Client: The target is a bacterial RES domain-containing protein.

Target sequence: MTRVYRILRRPYAKRPLDGEGAYRFGGRWSSPGIRLAYTAEHLSLAIVEYFVHLDPDHPPMDLVVVMADIPDDVPRVSITPRQLPKNWRQVPAPPALAGIGNEFVRSGRRAIVVVPSVLAPTECNWLINPRHSAFEKIRVHPARAFQYDSRFFR

Starting minibinder sequence: SLEEALERAKEQIAKAKEAAEAGNNEKQRRKAKKALRKFLDALAEFREIVDELERKGLVDRRVRRMMEEFDELIRIANRVKKDFGIFI

A model of the two together, with the target as the first chain:
């Protein structure tokens, strides 16, 4: 059993792992039109990853954290940095990374691809295909209100 | 309301497009990024109201038309994000 974390705006918390954000806007590991839910394996990783994208002058006041429990029998594949292009940590992401998540979803073989985090590369993001049949085994807990400690915004 | 959220979204996309047309520099990139964040706020509000209407069975042709208008605004937002290399 592995617990994963995602920080969201409250309006998105009803279906927190439905991949709608990535479907509409894409992400580091997927193009628009691909449903993929981005999660972190640690709460602290989710906090840092969300923080680098927010506007520090106008931080959202409606943040929530969602936890999900992933049973060990949910099929997954892991990708190590050695399997990635040399520039995989580049900002903005090289296009090859979106190709990886796009192919993962199109293949449909696994429910989860585990990728290294750009910000903390010894830790991972768990990318979940919500359309895979094993997705129903994932337990999603009710959202909890989340607020950044004020010292983040000095 | 749905209409107010859609109008705010249109305004912010127009600002993001204006920034993209004015040039690809840090000043215009910051303007586009700010407008896109406000567009996302409008989208969050719109989605919340649509979810409530869906739950009540009140999504009619007018609501679906507004959803289609928002989808077009999202496509424009993605083009501006790509042009500037913005992540939000």
């Amino acid at each position: 059993m592995t617990r994963v974390y995602r920080i969201l705006r409250r309006p998105y918390a009803k279906r927190p792992l439905d991949g709608e954000g990535a479907y509409r806007f894409g992400g580091r590991w997927s193009s628009p039109g691909i449903r993929l839910a981005y999660t972190a394996e640690h709460l602290s990783l989710a906090i840092v990853e969300y923080f680098v994208h927010l506007d520090p002058d106008h931080p959202p006041m409606d943040l929530v954290v969602v936890m999900a429990d992933i049973p060990d029998d949910v099929p997954r594949v892991s990708i190590t940095p050695r399997q990635l292009p040399k520039n995989w940590r580049q900002v903005p992401a090289p296009p090859a990374l979106a190709g990886i998540g796009n192919e993962f979803v199109r293949s449909g073989r696994r429910a989860i691809v585990v990728v290294p985090s750009v910000l903390a590369p010894t830790e991972c993001n768990w990318l979940i295909n919500p359309r895979h049949s094993a997705f129903e085994k994932i337990r999603v807990h009710p959202a909890r209100a989340f607020q950044y400690d004020s010292r983040f915004f000095r | 309301s749905l209409e107010e959220a859609l109008e705010r979204a249109k305004e912010q996309i127009a600002k993001a497009k204006e920034a993209a047309e004015a040039g690809n520099n840090e000043k215009q990139r910051r303007k586009a990024k700010k407008a896109l964040r406000k567009f996302l706020d409008a989208l969050a509000e719109f989605r919340e109201i649509v979810d409530e209407l869906e739950r009540k069975g009140l999504v009619d042709r007018r609501v679906r038309r507004m959803m289609e208008e928002f989808d077009e605004l999202i496509r424009i937002a993605n083009r501006v994000k790509k042009d500037f290399g913005i992540f939000i």

Consultant: All structures and binding outcomes here are computed predictions, not laboratory measurements.

Client: The first step is F39Y, in the binder's second helix, where F39 rests against the target's F25. Is there any binding penalty?

Consultant: Yes, a large predicted penalty. The variant has no reliable placement on the target, so its contacts are unknown. Tyrosine adds only a hydroxyl, which suggests that the spot beside F25 has little tolerance for extra bulk or polarity.

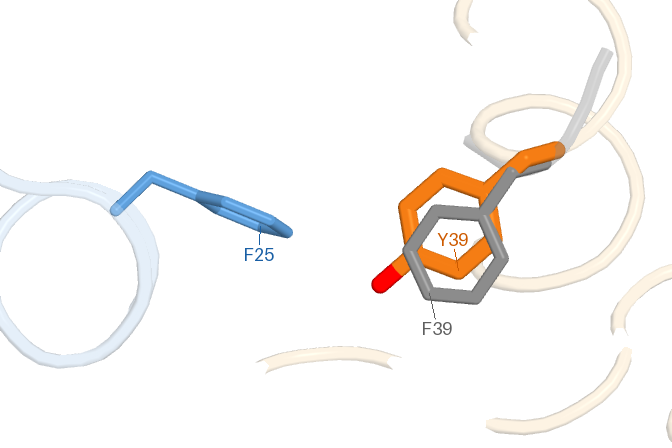
F39Y is overlaid on the earlier design's pose, with the old side chain in gray, the new one in orange and the target's F25 in blue. In every panel, a dashed line is a polar contact in that particular model; the text follows the consensus of the predictions, so the two can differ.

Client: I74, in the binder's third helix, touches the target's R24 and F25. Would I74Y hurt how the binder sticks?

Consultant: Yes, it is predicted to hurt badly. Again no trustworthy bound arrangement emerges. The aromatic ring may be the wrong shape for the space that isoleucine fills.

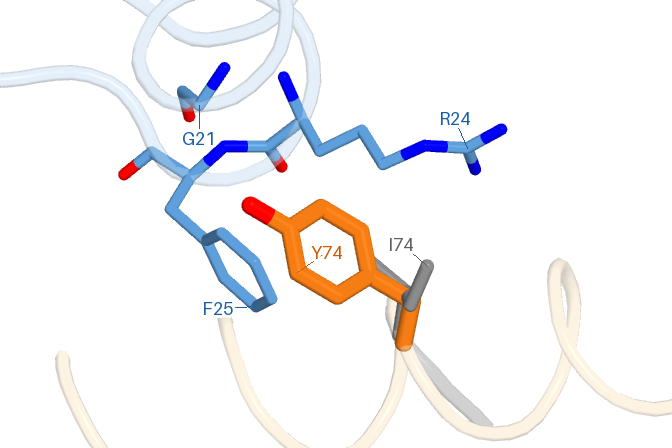
I74Y is overlaid on the earlier design's pose, beside the target's G21, R24 and F25.

Client: R47, in the binder's second helix, lies against the target's Y12 and E20, close to the similarly charged R15. Would the R47N variant lose grip?

Consultant: Yes, its grip is expected to loosen. Its position on the target is too uncertain to assign contacts. Perhaps the short, neutral asparagine gives up arginine's packing without offering a charge attraction in return.

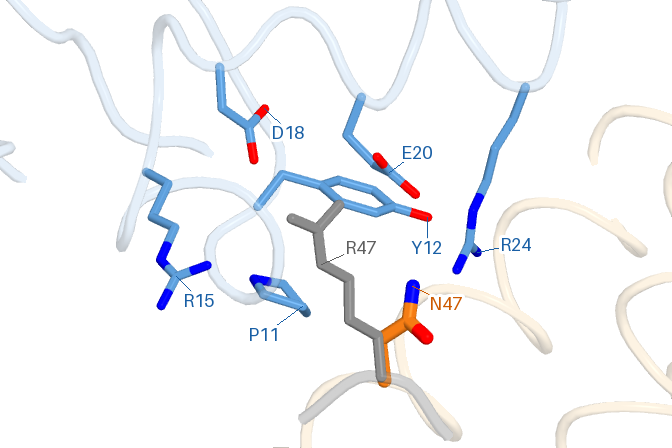
R47N is shown with the target's Y12, R15, E20 and R24.

Client: A22, in the binder's first helix, makes no lasting contact with the target. What is the net effect of A22K?

Consultant: Essentially none is predicted, so the starting design stays. The lysine makes no lasting contact either, which probably explains the result. The binder's R47 is no longer close to the target's R15, with no apparent benefit.

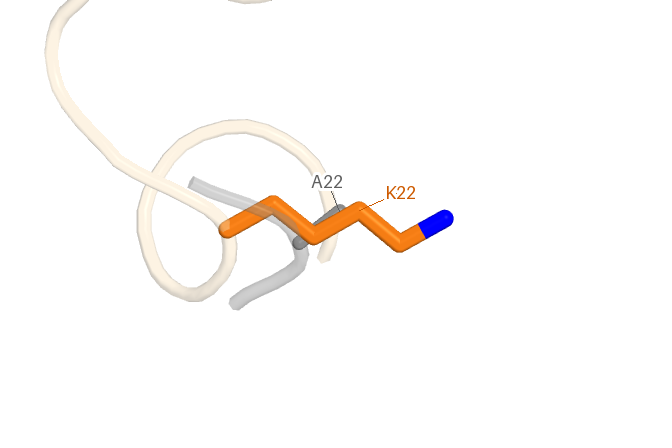
A22K is shown with no target residue near enough to draw.

Client: Back at the binder's I74, against the target's R24 and F25, does I74L make it stickier?

Consultant: No, it is predicted to be far less sticky, and no dependable complex emerges. Leucine matches isoleucine in size and is similarly hydrophobic, but branches farther from the backbone. Together with the tyrosine result, that suggests this position depends on isoleucine's particular shape.

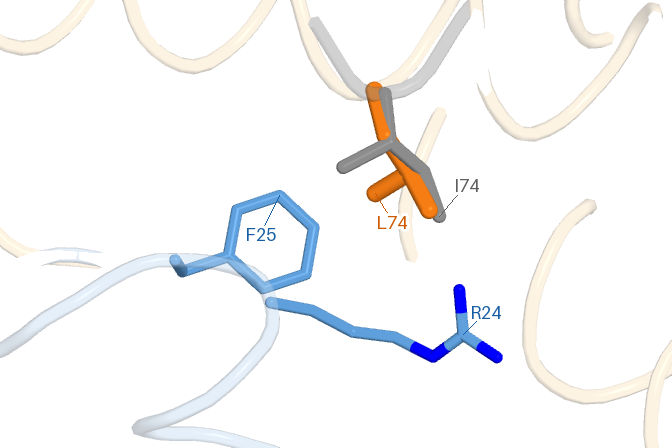
I74L is shown beside the target's R24 and F25.

Client: R37, in the binder's second helix, hydrogen-bonds to the backbone of the target's H53 and L54 and touches D55. How does R37H affect the thermodynamic favourability of binding?

Consultant: Predicted favourability goes up sharply, and this becomes the best design so far. H37 keeps the hydrogen bond to the H53 backbone and nestles against L54 and D55. Elsewhere, the binder's K34 gains salt bridges to the target's D55 and D57, and the binder's K81 gains a hydrogen bond to the backbone of the target's F25. The compact, mostly neutral histidine may let K34 reach that acidic loop without a competing positive charge.

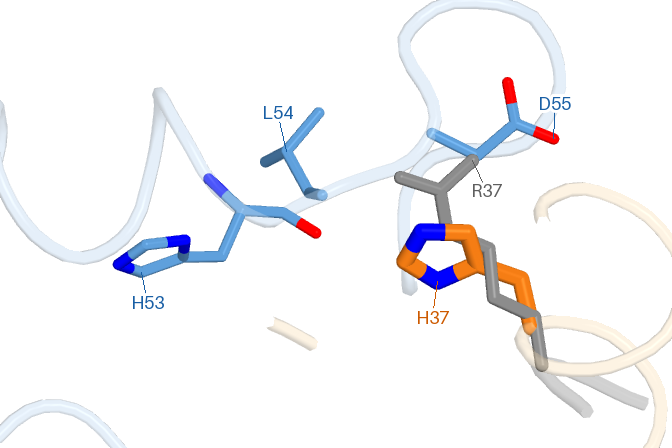
R37H is shown with the target's H53, L54 and D55.

Client: With H37 carried forward, is there any penalty from K81V, which replaces the third-helix lysine now bonded to the target's F25 backbone?

Consultant: None is predicted, and no bonus either, so K81 stays. Valine has no persistent contact with the target, which suggests that the lysine's hydrogen bond contributes little.

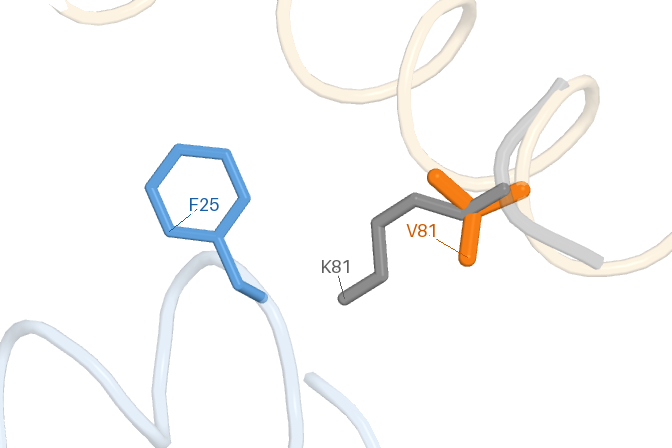
K81V is shown near the target's F25.

Client: F87, in a loop at the binder's end, touches the target's H53 in the best design so far. Would F87E hurt binding?

Consultant: No, it is actually predicted to help, and E87 joins H37 in the best design so far. The glutamate forms a salt bridge with the target's R28, leans on P92 and hydrogen-bonds to the backbone of A93. An acid probably suits this patch because it can pair with both an arginine and a backbone amide.

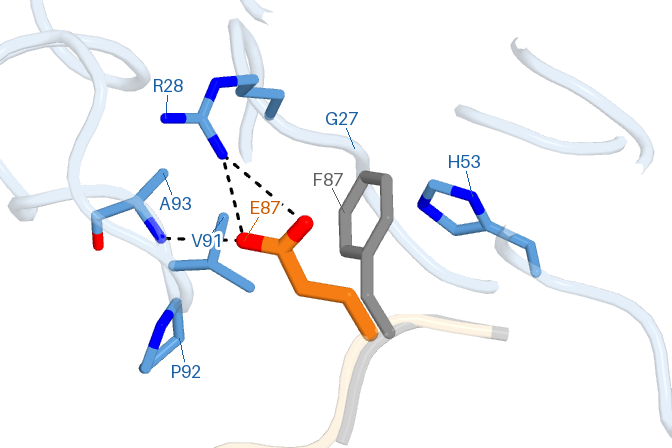
F87E is shown among the target's R28, H53, P92 and A93.

Client: If that glutamate, engaged with the target's R28, P92 and A93, is replaced to give E87K, does the binder lose grip?

Consultant: Yes, its modelled grip loosens greatly. Lysine loses those partners and touches only the target's H53. The likely cause is charge reversal, which puts a positive side chain in the neighbourhood of R28.

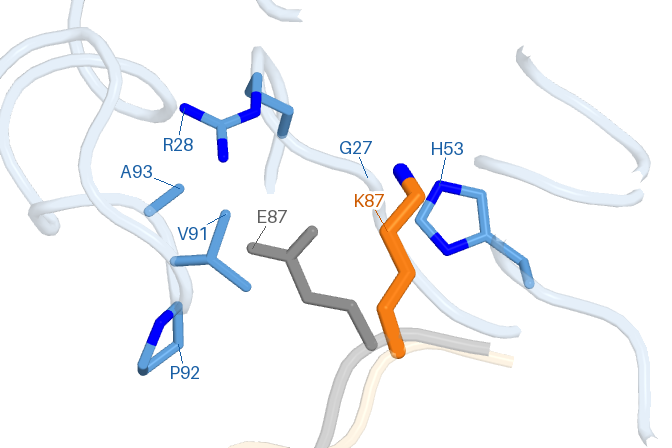
E87K is shown among the target's R28, H53, P92 and A93.

Client: In the best design so far, the binder's K81 only grazes the target's F25. What is the net effect of K81L?

Consultant: A net loss in predicted binding, so the lysine remains. Leucine also just brushes F25, and the contacts do not explain the loss.

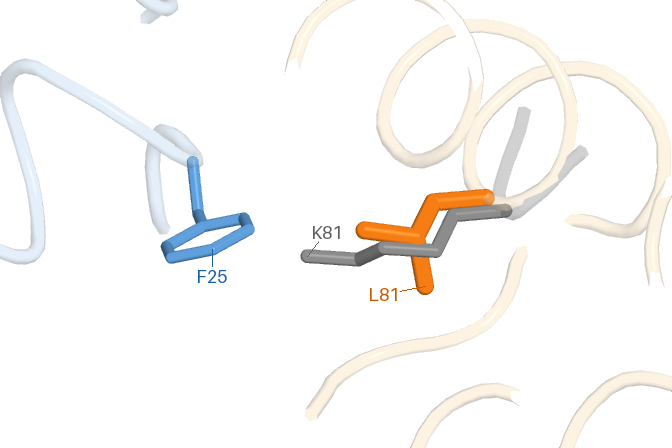
K81L is shown near the target's F25.

Client: Does E87R make the binder stickier than the glutamate that pairs with the target's R28 and meets P92 and A93?

Consultant: No, it is computed to be less sticky. Arginine trades those contacts for packing and a hydrogen bond with the target's H53. That bond may be why it fares less badly than lysine, but positive charge still seems unwelcome near R28.

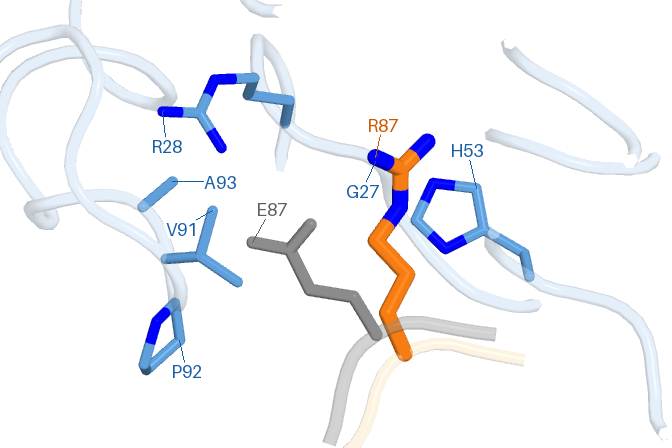
E87R is shown among the target's R28, H53, P92 and A93.

Client: The binder's R47 now rests on the target's Y12 and sits near the positive charge of the target's R24. How does R47D affect the favourability of binding?

Consultant: It goes up in the prediction, and D47 is carried forward with H37 and E87. Aspartate stays against Y12, adds a hydrogen bond to it and forms a salt bridge with R24. The binder's A44 gains contact with Y12, while the binder's D71 loses its own bridge to R24. Turning repulsion into attraction is the likely benefit, something neutral asparagine cannot supply.

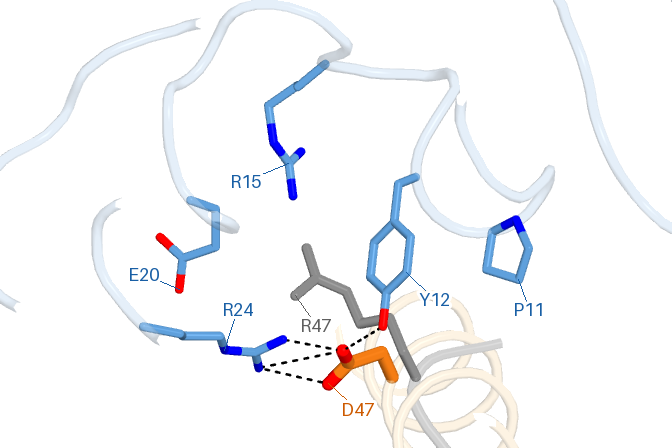
R47D is shown with the target's Y12, R15, E20 and R24.

Client: L43, in the binder's second helix, presses against the target's F25. Any penalty from L43P?

Consultant: Yes, a heavy one is predicted. Proline still touches F25, and the binder's backbone at positions 43 and 44 gains hydrogen bonds to the target's Y12, so the contacts alone do not account for it. Proline lacks the amide hydrogen that a helix relies on, and probably strains the helix carrying much of the interface.

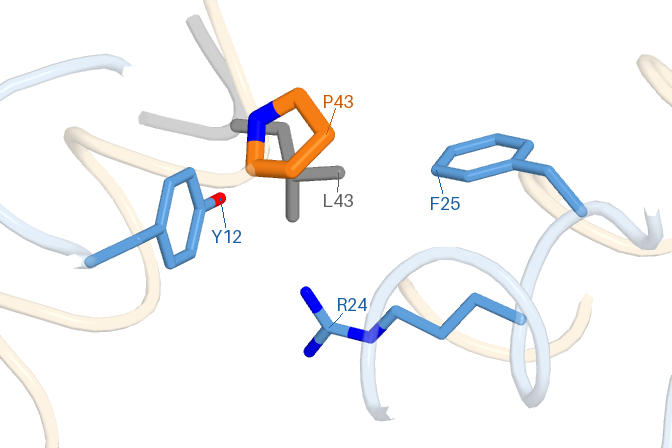
L43P is shown with the target's Y12, R24 and F25.

Client: The binder's E87 still meets the target's R28, P92 and A93, and its backbone now hydrogen-bonds to H53. Would E87D hurt?

Consultant: No, the prediction shows no real effect, and E87 stays. The shorter aspartate keeps the backbone bond and lies against H53, but loses the contacts with R28, P92 and A93. This suggests that negative charge in the area matters more than the specific salt bridge.

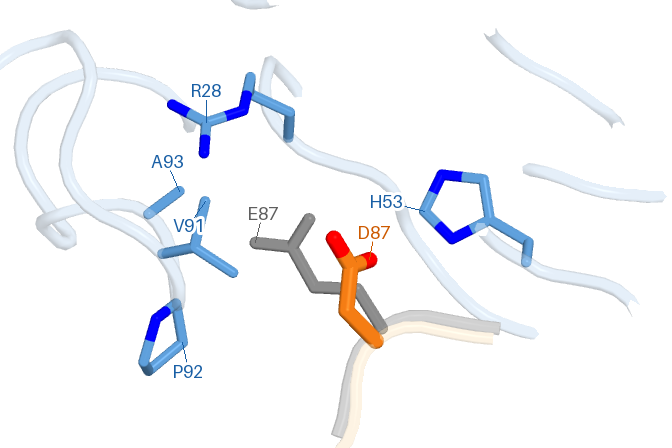
E87D is shown among the target's R28, H53, P92 and A93.

Client: A44, in the binder's second helix, touches the target's Y12. Would the A44L variant lose grip?

Consultant: No, its predicted grip stays about the same, and the mutation is not kept. Leucine reaches the target's R9 and P11 as well as Y12, and the binder's D51 gains a salt bridge to the target's K14. There seems to be room for leucine, but added contacts need not mean added strength.

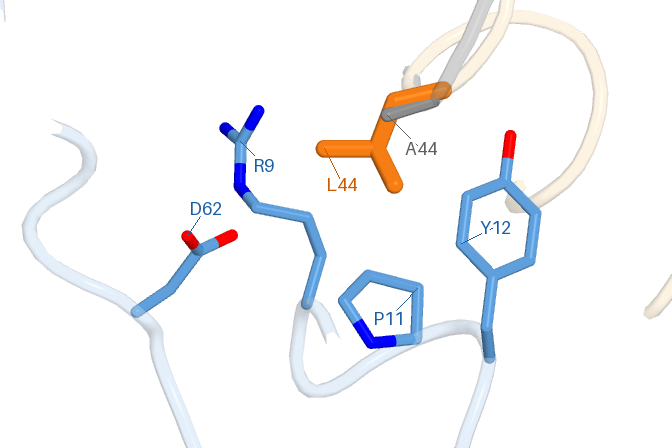
A44L is shown with the target's R9, P11, Y12 and D62.

Client: Returning to the binder's K81 and its glancing contact with the target's F25, does K81M make it stickier?

Consultant: No, it is predicted to be about equally sticky, so K81 remains. Methionine does settle against F25, but that extra packing appears to be worth little.

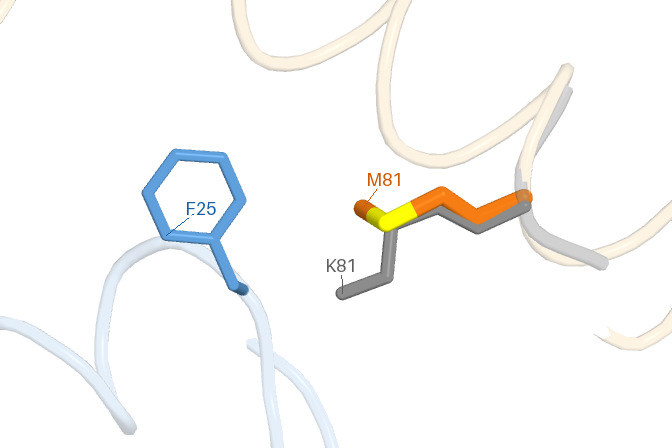
K81M is shown near the target's F25.

Client: E48, in the binder's second helix, forms a salt bridge with the target's R10 and touches P11. How does E48D affect the favourability of binding?

Consultant: It is essentially unaffected in the prediction, and E48 stays. Aspartate keeps the P11 contact but loses the bridge. That pairing may be worth little, as is common where water competes for the charges.

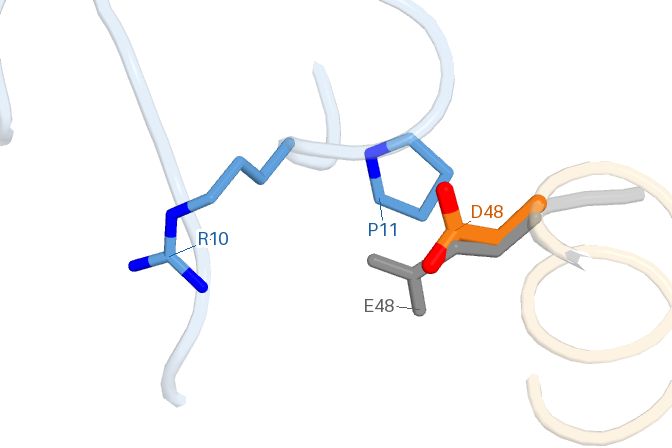
E48D is shown beside the target's R10 and P11.

Client: Is there any penalty from A44W, replacing the binder's small alanine against the target's Y12?

Consultant: Yes, a penalty is predicted. Tryptophan contacts the target's R9 and Y12 and hydrogen-bonds to Y12, which does not itself explain a loss. Since leucine is tolerated, the larger, rigid ring may exceed the available room.

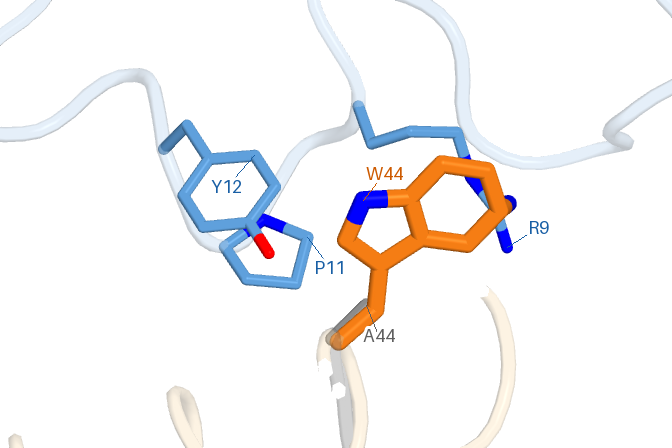
A44W is shown with the target's R9, P11 and Y12.

Client: Which design comes out best overall?

Consultant: The one carrying R37H, R47D and F87E. It is predicted to bind far better than the starting design, and its interface is modelled with confidence.

Its sequence is: SLEEALERAKEQIAKAKEAAEAGNNEKQRRKAKKALHKFLDALAEFDEIVDELERKGLVDRRVRRMMEEFDELIRIANRVKKDFGIEI

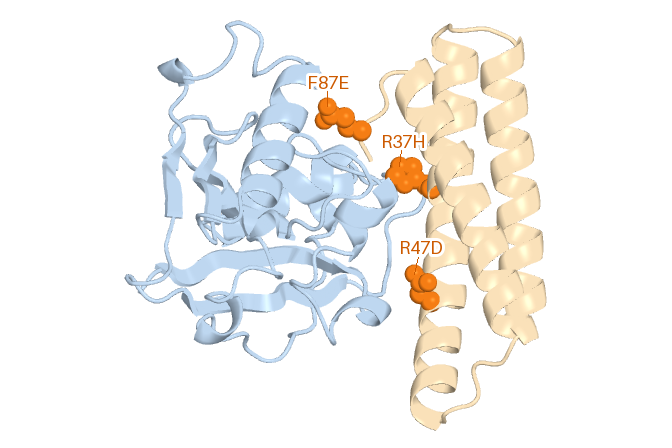
The whole final complex is shown with the target in pale blue, the binder in pale orange and the side chains changed by R37H, R47D and F87E as orange spheres.

Client: What does this target want from a binder?

Consultant: The predictions favor a closely fitted hydrophobic cluster around the target's F25, built from the binder's F39, L40, L43 and I74, with N78 hydrogen-bonding to the target's R24 backbone. They argue against tyrosine at 39, tyrosine or leucine at 74, and proline at 43.

Around that cluster, they favor histidine at binder position 37 against the target's H53 to D55 stretch, with the binder's K34 facing the target's D55 and D57. They also favor acids opposite the target's arginines: aspartate at 47 for R24, and glutamate or aspartate at 87 near R28. Positive charge is best avoided at both positions. The binder's D41 pairs with the target's R9 too, though no mutation tests it, nor K34, L40 or N78.

Binder positions 22, 44, 48 and 81 offer no predicted gain from the mutations tried, and tryptophan at 44 and leucine at 81 carry a cost. Overall, the predictions favor preserving the fit around the target's F25 and matching nearby charges over simply adding contacts.